Researcher: The target is the bacterial small ribosomal subunit protein bS20: MANSQQARKRATQNTKRRLLNASQRSTMRTHIKSFIKAVESKEKDANALQADYRSATSQLDQSARRGLTHRNKAARLKSRLNRRLKEAVAES

The starting antibody Fv, with heavy chain (HC) and light chain (LC) each numbered sequentially, is: VH: EVQLVQSGAEVKKPGESLRISCKGSGYTFTSYAISWVRQMPGKGLEWMGRIYPGNSDTNYSPSFQGHVTLSADKSISTAYLQWSSLKASDTAIYYCARTNRHGGTPYPSWGQGTLVTVSS VL: DIQMTQSPSSLSASVGDRVTITCRASQSLSQLLNWYQQKPGKAPKLLIYANDALQSGVPSRFSGRLSGTDFTLTISSLQPEDFATYYCQQHNNNTTTFGQGTKVEIK

In silico complex, binder last:
């Protein structure tokens, strides 16, 4: 009786956690893609690109805090995004 | 090499008109805006406004709206800063600077400055 | 309108000193900040763009940093050619604003 109830509770919590994690990763990837598209289109000015960059890196930081992305991977990706921003600003 | 070459120094009296120039070279003149920046003697940099030579779209600092006119002649790659009636307080160095493609910052290229002296 | 306040307005320093100049925005910024150097009788020269990117040809002793609403320019080891006035700059909604300047003088 008690083991069966605990097993059902764990399964329900695992499913909720898995769906939340997938949603959060999808949101992060969407923001990163949006920033990259903005850089590649060359249609946005430096301030607009900075806003997109901040949105993407904020999502990346949140993912690292939640353990969805390793700290070192998050740091490397943030560095690459920052490089893209500065190259885009220098080209304008 | 991007270059902005400004017209020479001017000595004027209050009430006179004046137009100073900034000629751009080494880039597509109509693809970037030109900003004008005032520096009064011993003072800092003040943004006056900017103009897109390609379509003459112009924005002024509220402090300069109605006192100066920005214009450009894209056929000779030249931007202008103009007063219809100078005041003694217009005594300053005036710089032109090329903006980014969207009319913002940074300003990587600057003219050499034009000294305007307005005195009785 | 966003106001930019530089501090200090002036400072005296010796060759080899570490110098820090701060530019504070009146509001939280989503904008990129730039730094310029101006020597007497010369046009301003871009040093740092996009908060901390070093302009081509600028010595690596110059660096920029953003922390909150405070933007700092640091010269790690002051050289004789660094005695000048420094300005921060930002742009928002078709309006450009400069800080009031910081004069760095030889002690």
């Amino acid at each position: 009786m008690a083991n069966s109830q605990q097993a059902r509770k764990r399964a329900t919590q695992n499913t909720k956690r898995r769906l939340l994690n997938a949603s959060q990763r999808s949101t992060m990837r969407t923001h990163i893609k949006s920033f990259i598209k903005a850089v590649e289109s060359k249609e946005k000015d430096a301030n607009a690109l900075q806003a997109d960059y901040r949105s993407a890196t904020s999502q990346l930081d949140q993912s690292a805090r939640r353990g969805l992305t390793h700290r070192n991977k998050a740091a490397r990706l943030k560095s690459r995004l920052n490089r893209r921003l500065k190259e885009a600003v220098a080209e304008s | 090499e991007v270059q902005l070459v400004q017209s020479g120094a001017e000595v004027k009296k209050p009430g006179e008109s004046l137009r100073i120039s900034c000629k751009g070279s080494g880039y597509t003149f109509t693809s970037y805006a030109i900003s004008w920046v005032r520096q009064m003697p011993g003072k800092g940099l003040e943004w006056m406004g900017r103009i897109y030579p390609g379509n003459s779209d112009t924005n002024y600092s509220p402090s300069f709206q109605g006192h100066v006119t920005l214009s450009a002649d894209k056929s000779i790659s030249t931007a202008y800063l103009q007063w219809s009636s100078l005041k003694a307080s217009d005594t300053a160095i005036y710089y032109c600077a090329r903006t980014n493609r969207h009319g913002g910052t940074p300003y990587p290229s600057w003219g050499q400055g034009t000294l305007v002296t307005v005195s009785s | 309108d966003i106001q930019m306040t530089q501090s200090p307005s002036s400072l005296s320093a010796s060759v080899g000193d570490r110098v820090t100049i701060t530019c504070r925005a009146s509001q939280s910024l989503s904008q990129l900040l730039n730094w310029y150097q101006q020597k007497p009788g010369k046009a301003p020269k871009l040093l740092i763009y996009a908060n901390d990117a070093l302009q081509s040809g600028v010595p690596s002793r110059f660096s920029g940093r953003l922390s909150g609403t405070d933007f700092t320019l640091t010269i790690s080891s002051l050289q004789p050619e660094d005695f000048a006035t420094y300005y921060c700059q930002q742009h928002n909604n078709n309006t450009t604003t400069f800080g009031q300047g910081t004069k760095v003088e030889i002690k």

Where is the site?

Modeller: It spans the target's K42–D45 loop, helical residues A46, N47, Q50, R54, K86 and V89–E91, and the terminal S92. All structures and effects here come from comparing computed models, not from measurement.

Researcher: What do HC N100→I and LC L29→F do?

Modeller: They are predicted to impair binding. HC N100, in CDR-H3, rests against target S92, while LC L29, in CDR-L1, has no stable contact. The variant cannot be placed reliably, so its new contacts are unknown and the starting design remains the parent sequence.

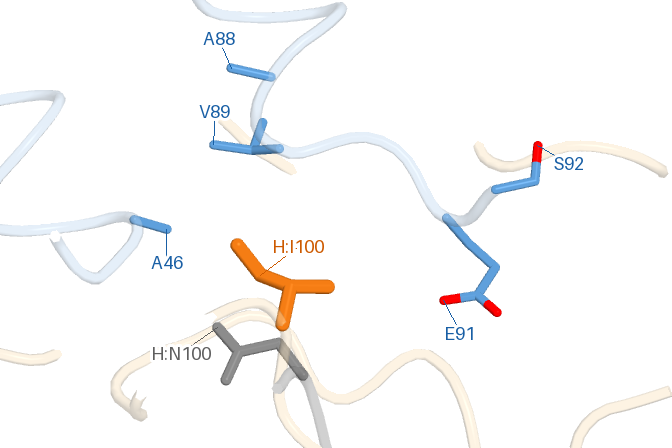
HC N100→I near target V89, E91 and S92, with old side chains gray, new ones orange and target residues blue. The close-ups each come from a single predicted structure, whose polar contacts are dashed; a bond that most other predictions lack is treated as absent in the text.

Researcher: What about HC R98→E and P106→L with LC L29→K and S30→A?

Modeller: Predicted binding is greatly impaired. HC R98, HC P106 and LC S30 only graze target S92, V89 and N47, respectively. Reversing a charge and removing a proline might reshape CDR-H3, but the resulting pose is uncertain.

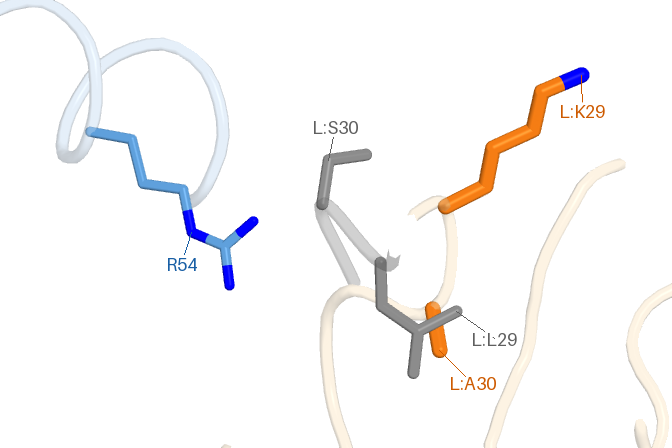
LC S30→A and L29→K near target R54, overlaid on the parent's pose.

Researcher: And HC Y32→F and P106→F with LC S30→R and L32→Y?

Modeller: This design is predicted to impair binding severely. HC Y32 brushes target S92, but the most substantial contact at stake is LC L32 against target A46 and Q50. Tyrosine may fit poorly there, though no dependable model shows it.

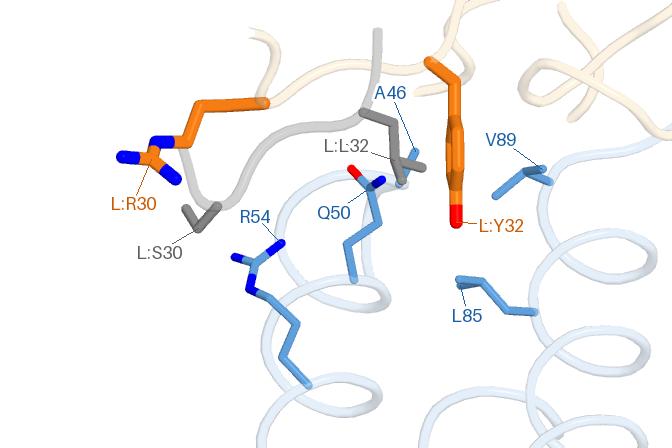
LC L32→Y and S30→R near target A46, Q50 and R54.

Researcher: How do LC Q31→M and A50→P fare?

Modeller: The pair is predicted to impair binding sharply. LC Q31 skims target R54, and LC A50, in CDR-L2, sits against target K86. Proline could distort that loop, although the variant's placement is unresolved.

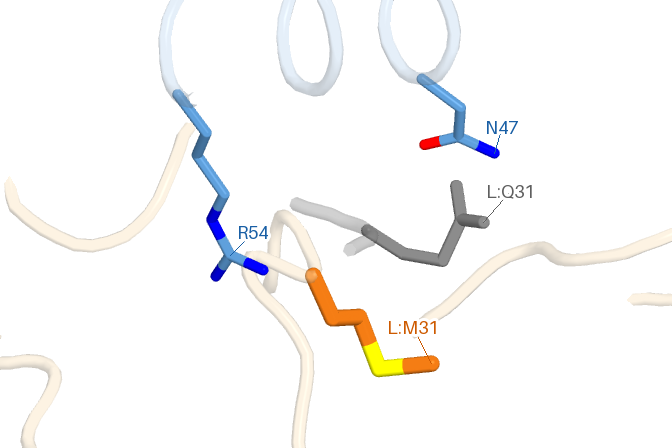
LC Q31→M near target N47 and R54, overlaid on the parent's pose.

Researcher: Suppose we combine HC Y32→H with LC L29→F, S30→R and Y49→R.

Modeller: That is predicted to impair binding greatly. LC Y49, a framework residue, covers target V89 and A90, and a charged arginine is plausibly a poor partner for those nonpolar residues. Without a trustworthy pose, the other replacements remain suspects too.

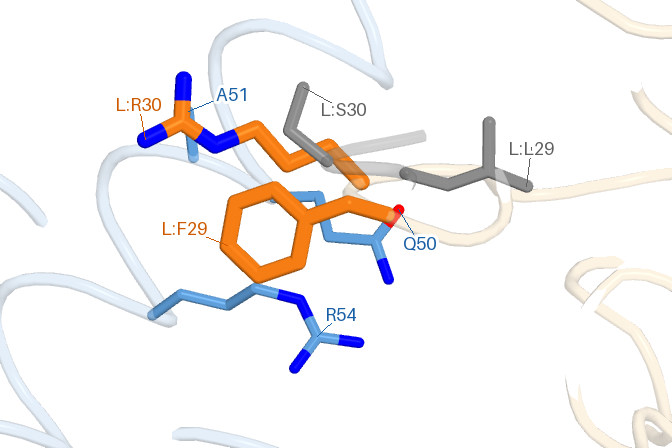
LC S30→R and L29→F near target Q50, A51 and R54.

Researcher: What happens with HC H102→F and T105→S?

Modeller: They are predicted to improve binding, and this design becomes the parent sequence. HC H102 hydrogen-bonds to the target's E43 backbone and leans on D45. Phenylalanine gives up that bond but lies across target E43, K44, D45 and S92, while HC S105 loses threonine's faint touch on target A46. Broader packing may outweigh the lost bond, though neither replacement is isolated.

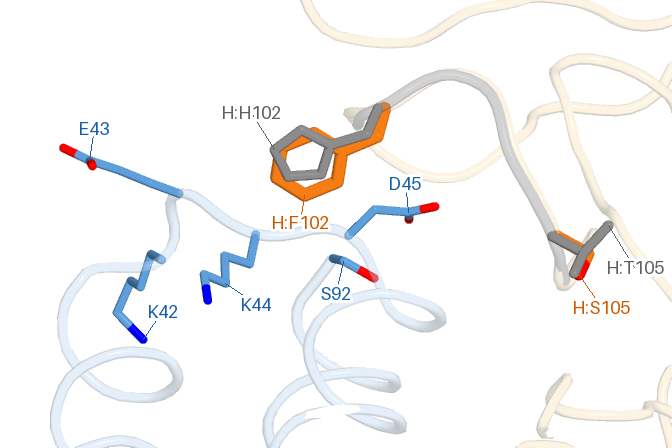
HC H102→F and T105→S near target K42–D45 and S92.

Researcher: What follows from HC N100→Y and R101→H?

Modeller: Together they are predicted to impair binding badly. Both original residues touch target S92, and HC R101 also hydrogen-bonds to the target's K42 backbone. Histidine may lack the reach, but the model is too uncertain to say.

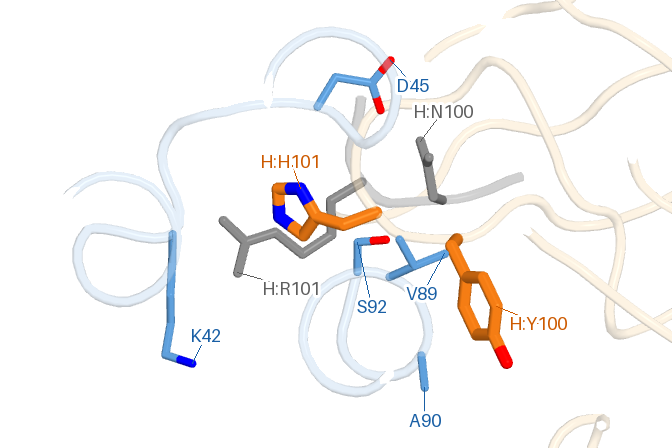
HC N100→Y and R101→H near target K42, D45 and S92, overlaid on the parent's pose.

Researcher: And LC S30→A with Y49→Q?

Modeller: Binding is predicted to be much impaired, with no clear pose. LC S30 now hydrogen-bonds to target R54, which alanine's side chain cannot do. Glutamine lacks the ring that LC Y49 lays on target V89 and A90. Either loss could matter.

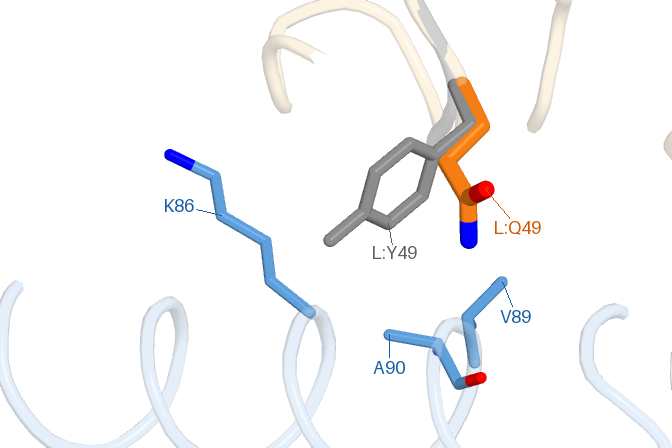
LC Y49→Q near target K86, V89 and A90, overlaid on the parent's pose.

Researcher: How about HC F102→H and P108→Y?

Modeller: These are predicted to impair binding. Restoring histidine may sacrifice phenylalanine's spread over target E43–D45 and S92. HC P108 has no lasting target contact, and the variant's own contacts are undetermined.

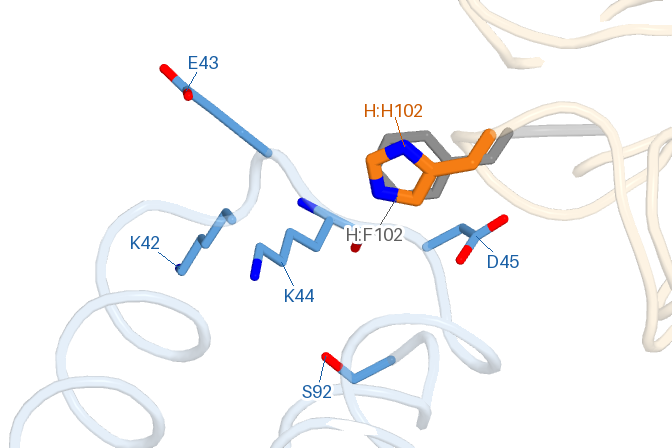
HC F102→H near target K42–D45 and S92.

Researcher: What do HC N100→L, R101→M and F102→S do alongside LC D52→E?

Modeller: They are predicted to impair binding heavily. CDR-H3 loses the ring and the hydrogen-bonding arginine facing the target loop. LC D52 forms a salt bridge with target K86, and glutamate keeps the charge but lengthens the side chain. No reliable pose shows whether that bridge survives.

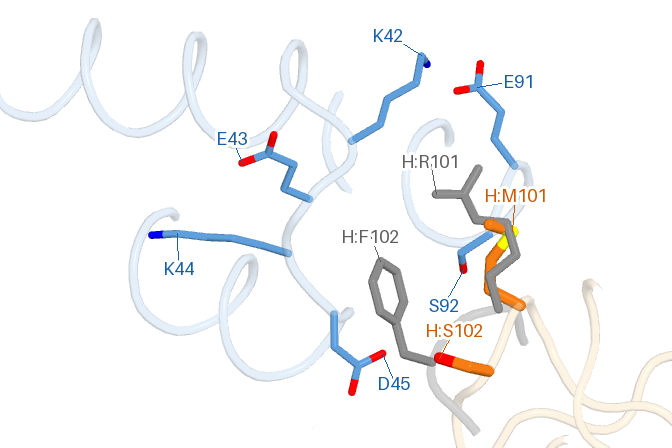
HC F102→S and R101→M near target K42–D45 and S92, overlaid on the parent's pose.

Researcher: What about LC S30→K and Y49→R?

Modeller: A large impairment of binding is predicted, and placement is again doubtful. Both replacements add positive charge near positive target residues: lysine replaces the serine bonded to R54, and arginine replaces the ring on V89 and A90, near K86. Repulsion is one possible contributor.

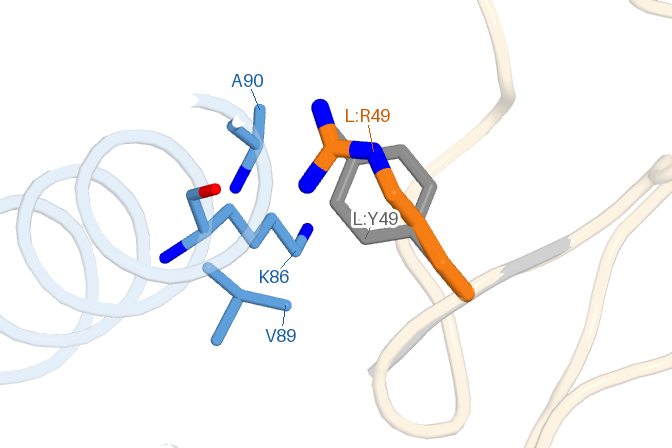
LC Y49→R near target K86, V89 and A90, overlaid on the parent's pose.

Researcher: And LC N51→L with N92→Y?

Modeller: These are predicted to impair binding severely, leaving no credible pose. LC N51 just brushes target Q50, as LC N92, in CDR-L3, does target N47. Such light contacts do not explain the result.

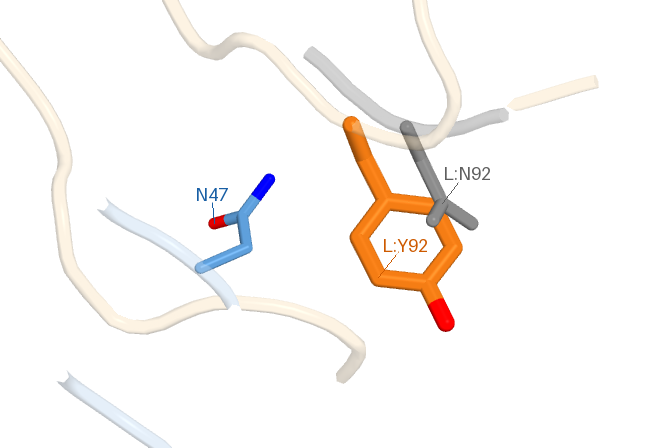
LC N92→Y near target N47.

Researcher: How do LC L29→Q and L32→E compare with the parent sequence?

Modeller: They are predicted to impair binding greatly. LC L29 only grazes target R54, but LC L32 nestles against target A46 and Q50. Burying a charge there could be costly, though the new arrangement is unknown.

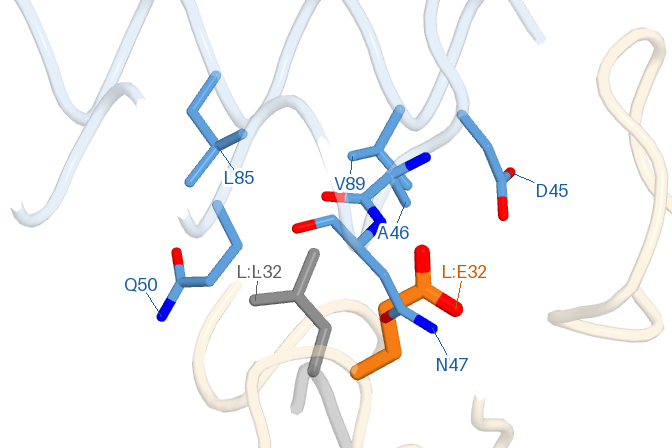
LC L32→E near target A46, N47 and Q50, overlaid on the parent's pose.

Researcher: Consider HC Y52→R and F102→H with LC L29→I and Q31→N.

Modeller: Predicted binding is strongly impaired. HC Y52, in CDR-H2, has no consistent contact, and the LC residues merely skim target R54 and N47. That makes HC F102's packing the most obvious thing at risk, but no firm pose confirms its loss.

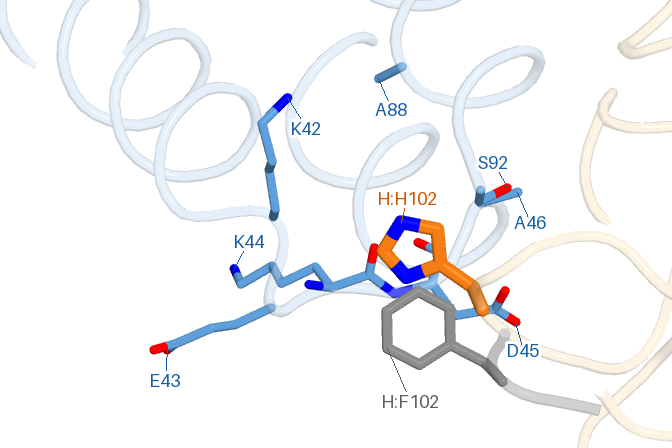
HC F102→H near target K42–D45 and S92, overlaid on the parent's pose.

Researcher: What of HC N100→S with LC L32→Y, H91→N and N92→Q?

Modeller: The combination is predicted to impair binding. LC H91 hydrogen-bonds to target N47 through its own backbone, which asparagine could in principle preserve. The packing of LC L32 on target A46 and Q50, and of HC N100 on target S92, is also at stake. The uncertain model cannot separate these effects.

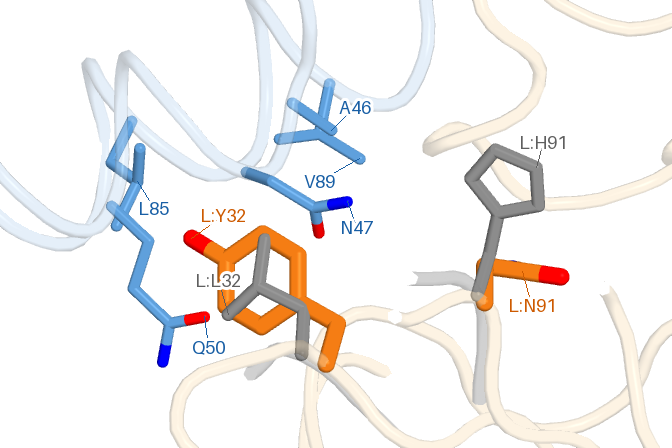
LC L32→Y and H91→N near target A46, N47 and Q50.

Researcher: And HC N100→Y and R101→K with LC L29→A and N92→P?

Modeller: This design is predicted to improve binding and becomes the parent sequence. HC Y100 keeps the contact with target S92 and takes over the hydrogen bond to the target's K42 backbone, which HC K101 now only grazes. The two LC replacements shed faint contacts.

Elsewhere, HC Y32 gains a bond to the target's E91 backbone and packs against S92, HC P106 settles onto target V89, and HC F102 leaves target S92. The same tyrosine appears earlier beside HC H101 with the opposite outcome, so its effect seems to depend on the accompanying replacements.

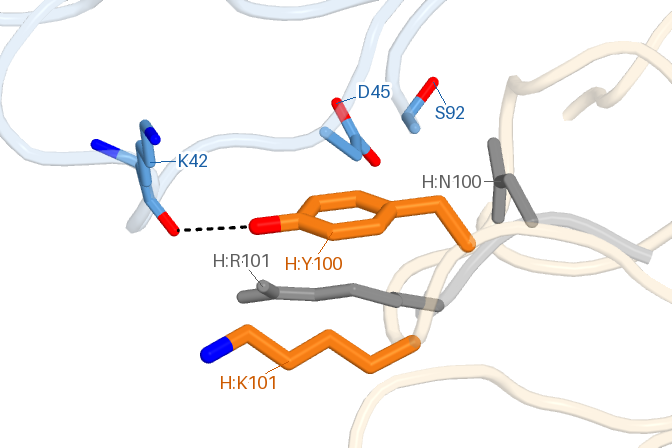
HC N100→Y and R101→K near target K42, D45 and S92.

Researcher: What do LC L32→I and P92→S do?

Modeller: They are predicted to impair binding sharply, with no dependable pose. LC P92 makes no steady contact, though it may shape its loop. Isoleucine is as nonpolar as leucine but branches nearer the backbone, so the fit against target A46 and Q50 may depend on shape.

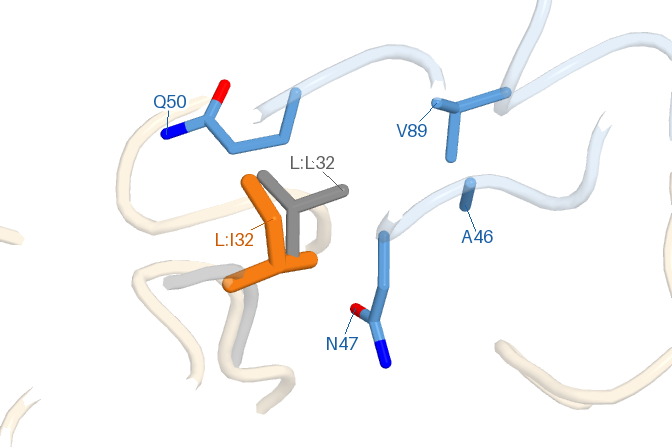
LC L32→I near target A46, N47 and Q50, overlaid on the parent's pose.

Researcher: How about HC Y100→N and P108→N?

Modeller: These are predicted to improve binding, and both are kept. HC N100 trades tyrosine's bond to target K42 for one to target D45, still touching S92. The HC G104 backbone also bonds to target D45, while LC Q31 packs against target N47 and the LC L32 backbone bonds to it. HC Y32 loses its contacts with target E91 and S92, and LC S30 a bond to target N47.

HC 108 has no steady contact before or after. Removing its proline may let CDR-H3 resettle, but the credit cannot be divided.

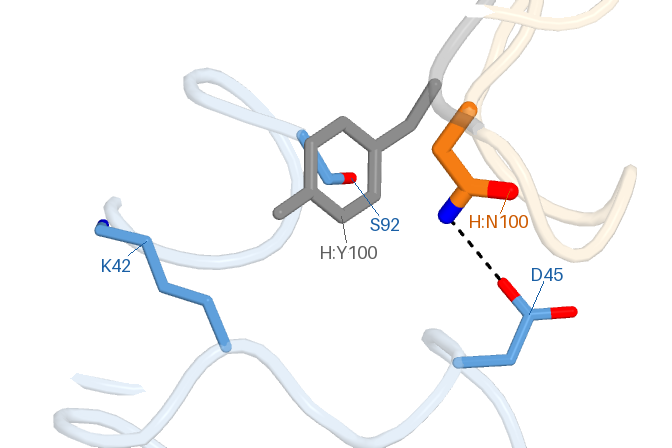
HC Y100→N near target K42, D45 and S92.

Researcher: Which design is best overall?

Modeller: That one, with a confidently modelled interface and far better predicted binding than the start. It carries HC R101→K, H102→F, T105→S and P108→N, plus LC L29→A and N92→P: VH: EVQLVQSGAEVKKPGESLRISCKGSGYTFTSYAISWVRQMPGKGLEWMGRIYPGNSDTNYSPSFQGHVTLSADKSISTAYLQWSSLKASDTAIYYCARTNKFGGSPYNSWGQGTLVTVSS VL: DIQMTQSPSSLSASVGDRVTITCRASQSASQLLNWYQQKPGKAPKLLIYANDALQSGVPSRFSGRLSGTDFTLTISSLQPEDFATYYCQQHPNNTTTFGQGTKVEIK

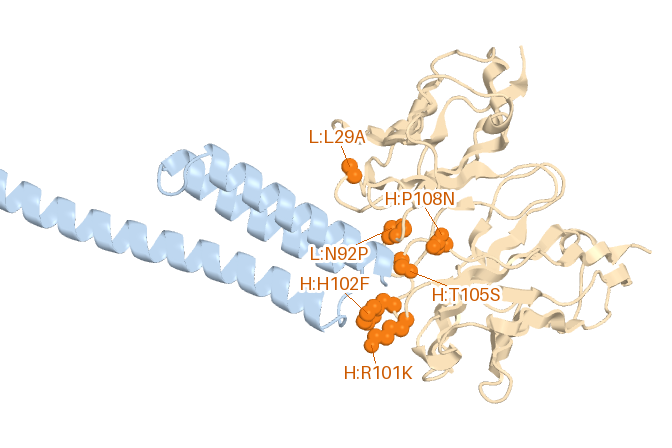
The final complex, with the target pale blue, the binder pale orange and side chains that differ from the start as orange spheres.

Researcher: What does this target want from a binder?

Modeller: On HC, the predictions favor a nonpolar ring at F102 over target E43–D45, and hydrogen bonds to target D45 from the N100 amide and G104 backbone. HC S105 and P106 pack against target S92 and V89.

On LC, they favor leucine at 32 against target A46 and Q50, the L32 and H91 backbones bonded to target N47, and a small polar S30 beside target R54. The aromatic LC Y49 covers target K86, V89 and A90, while the small LC A50 and A53 and acidic D52 surround target K86.

The predictions disfavor designs that replace LC L32 or Y49, put positive charge at LC 30, or give up HC F102. Every design changes several residues at once, so these preferences are inferences about combinations.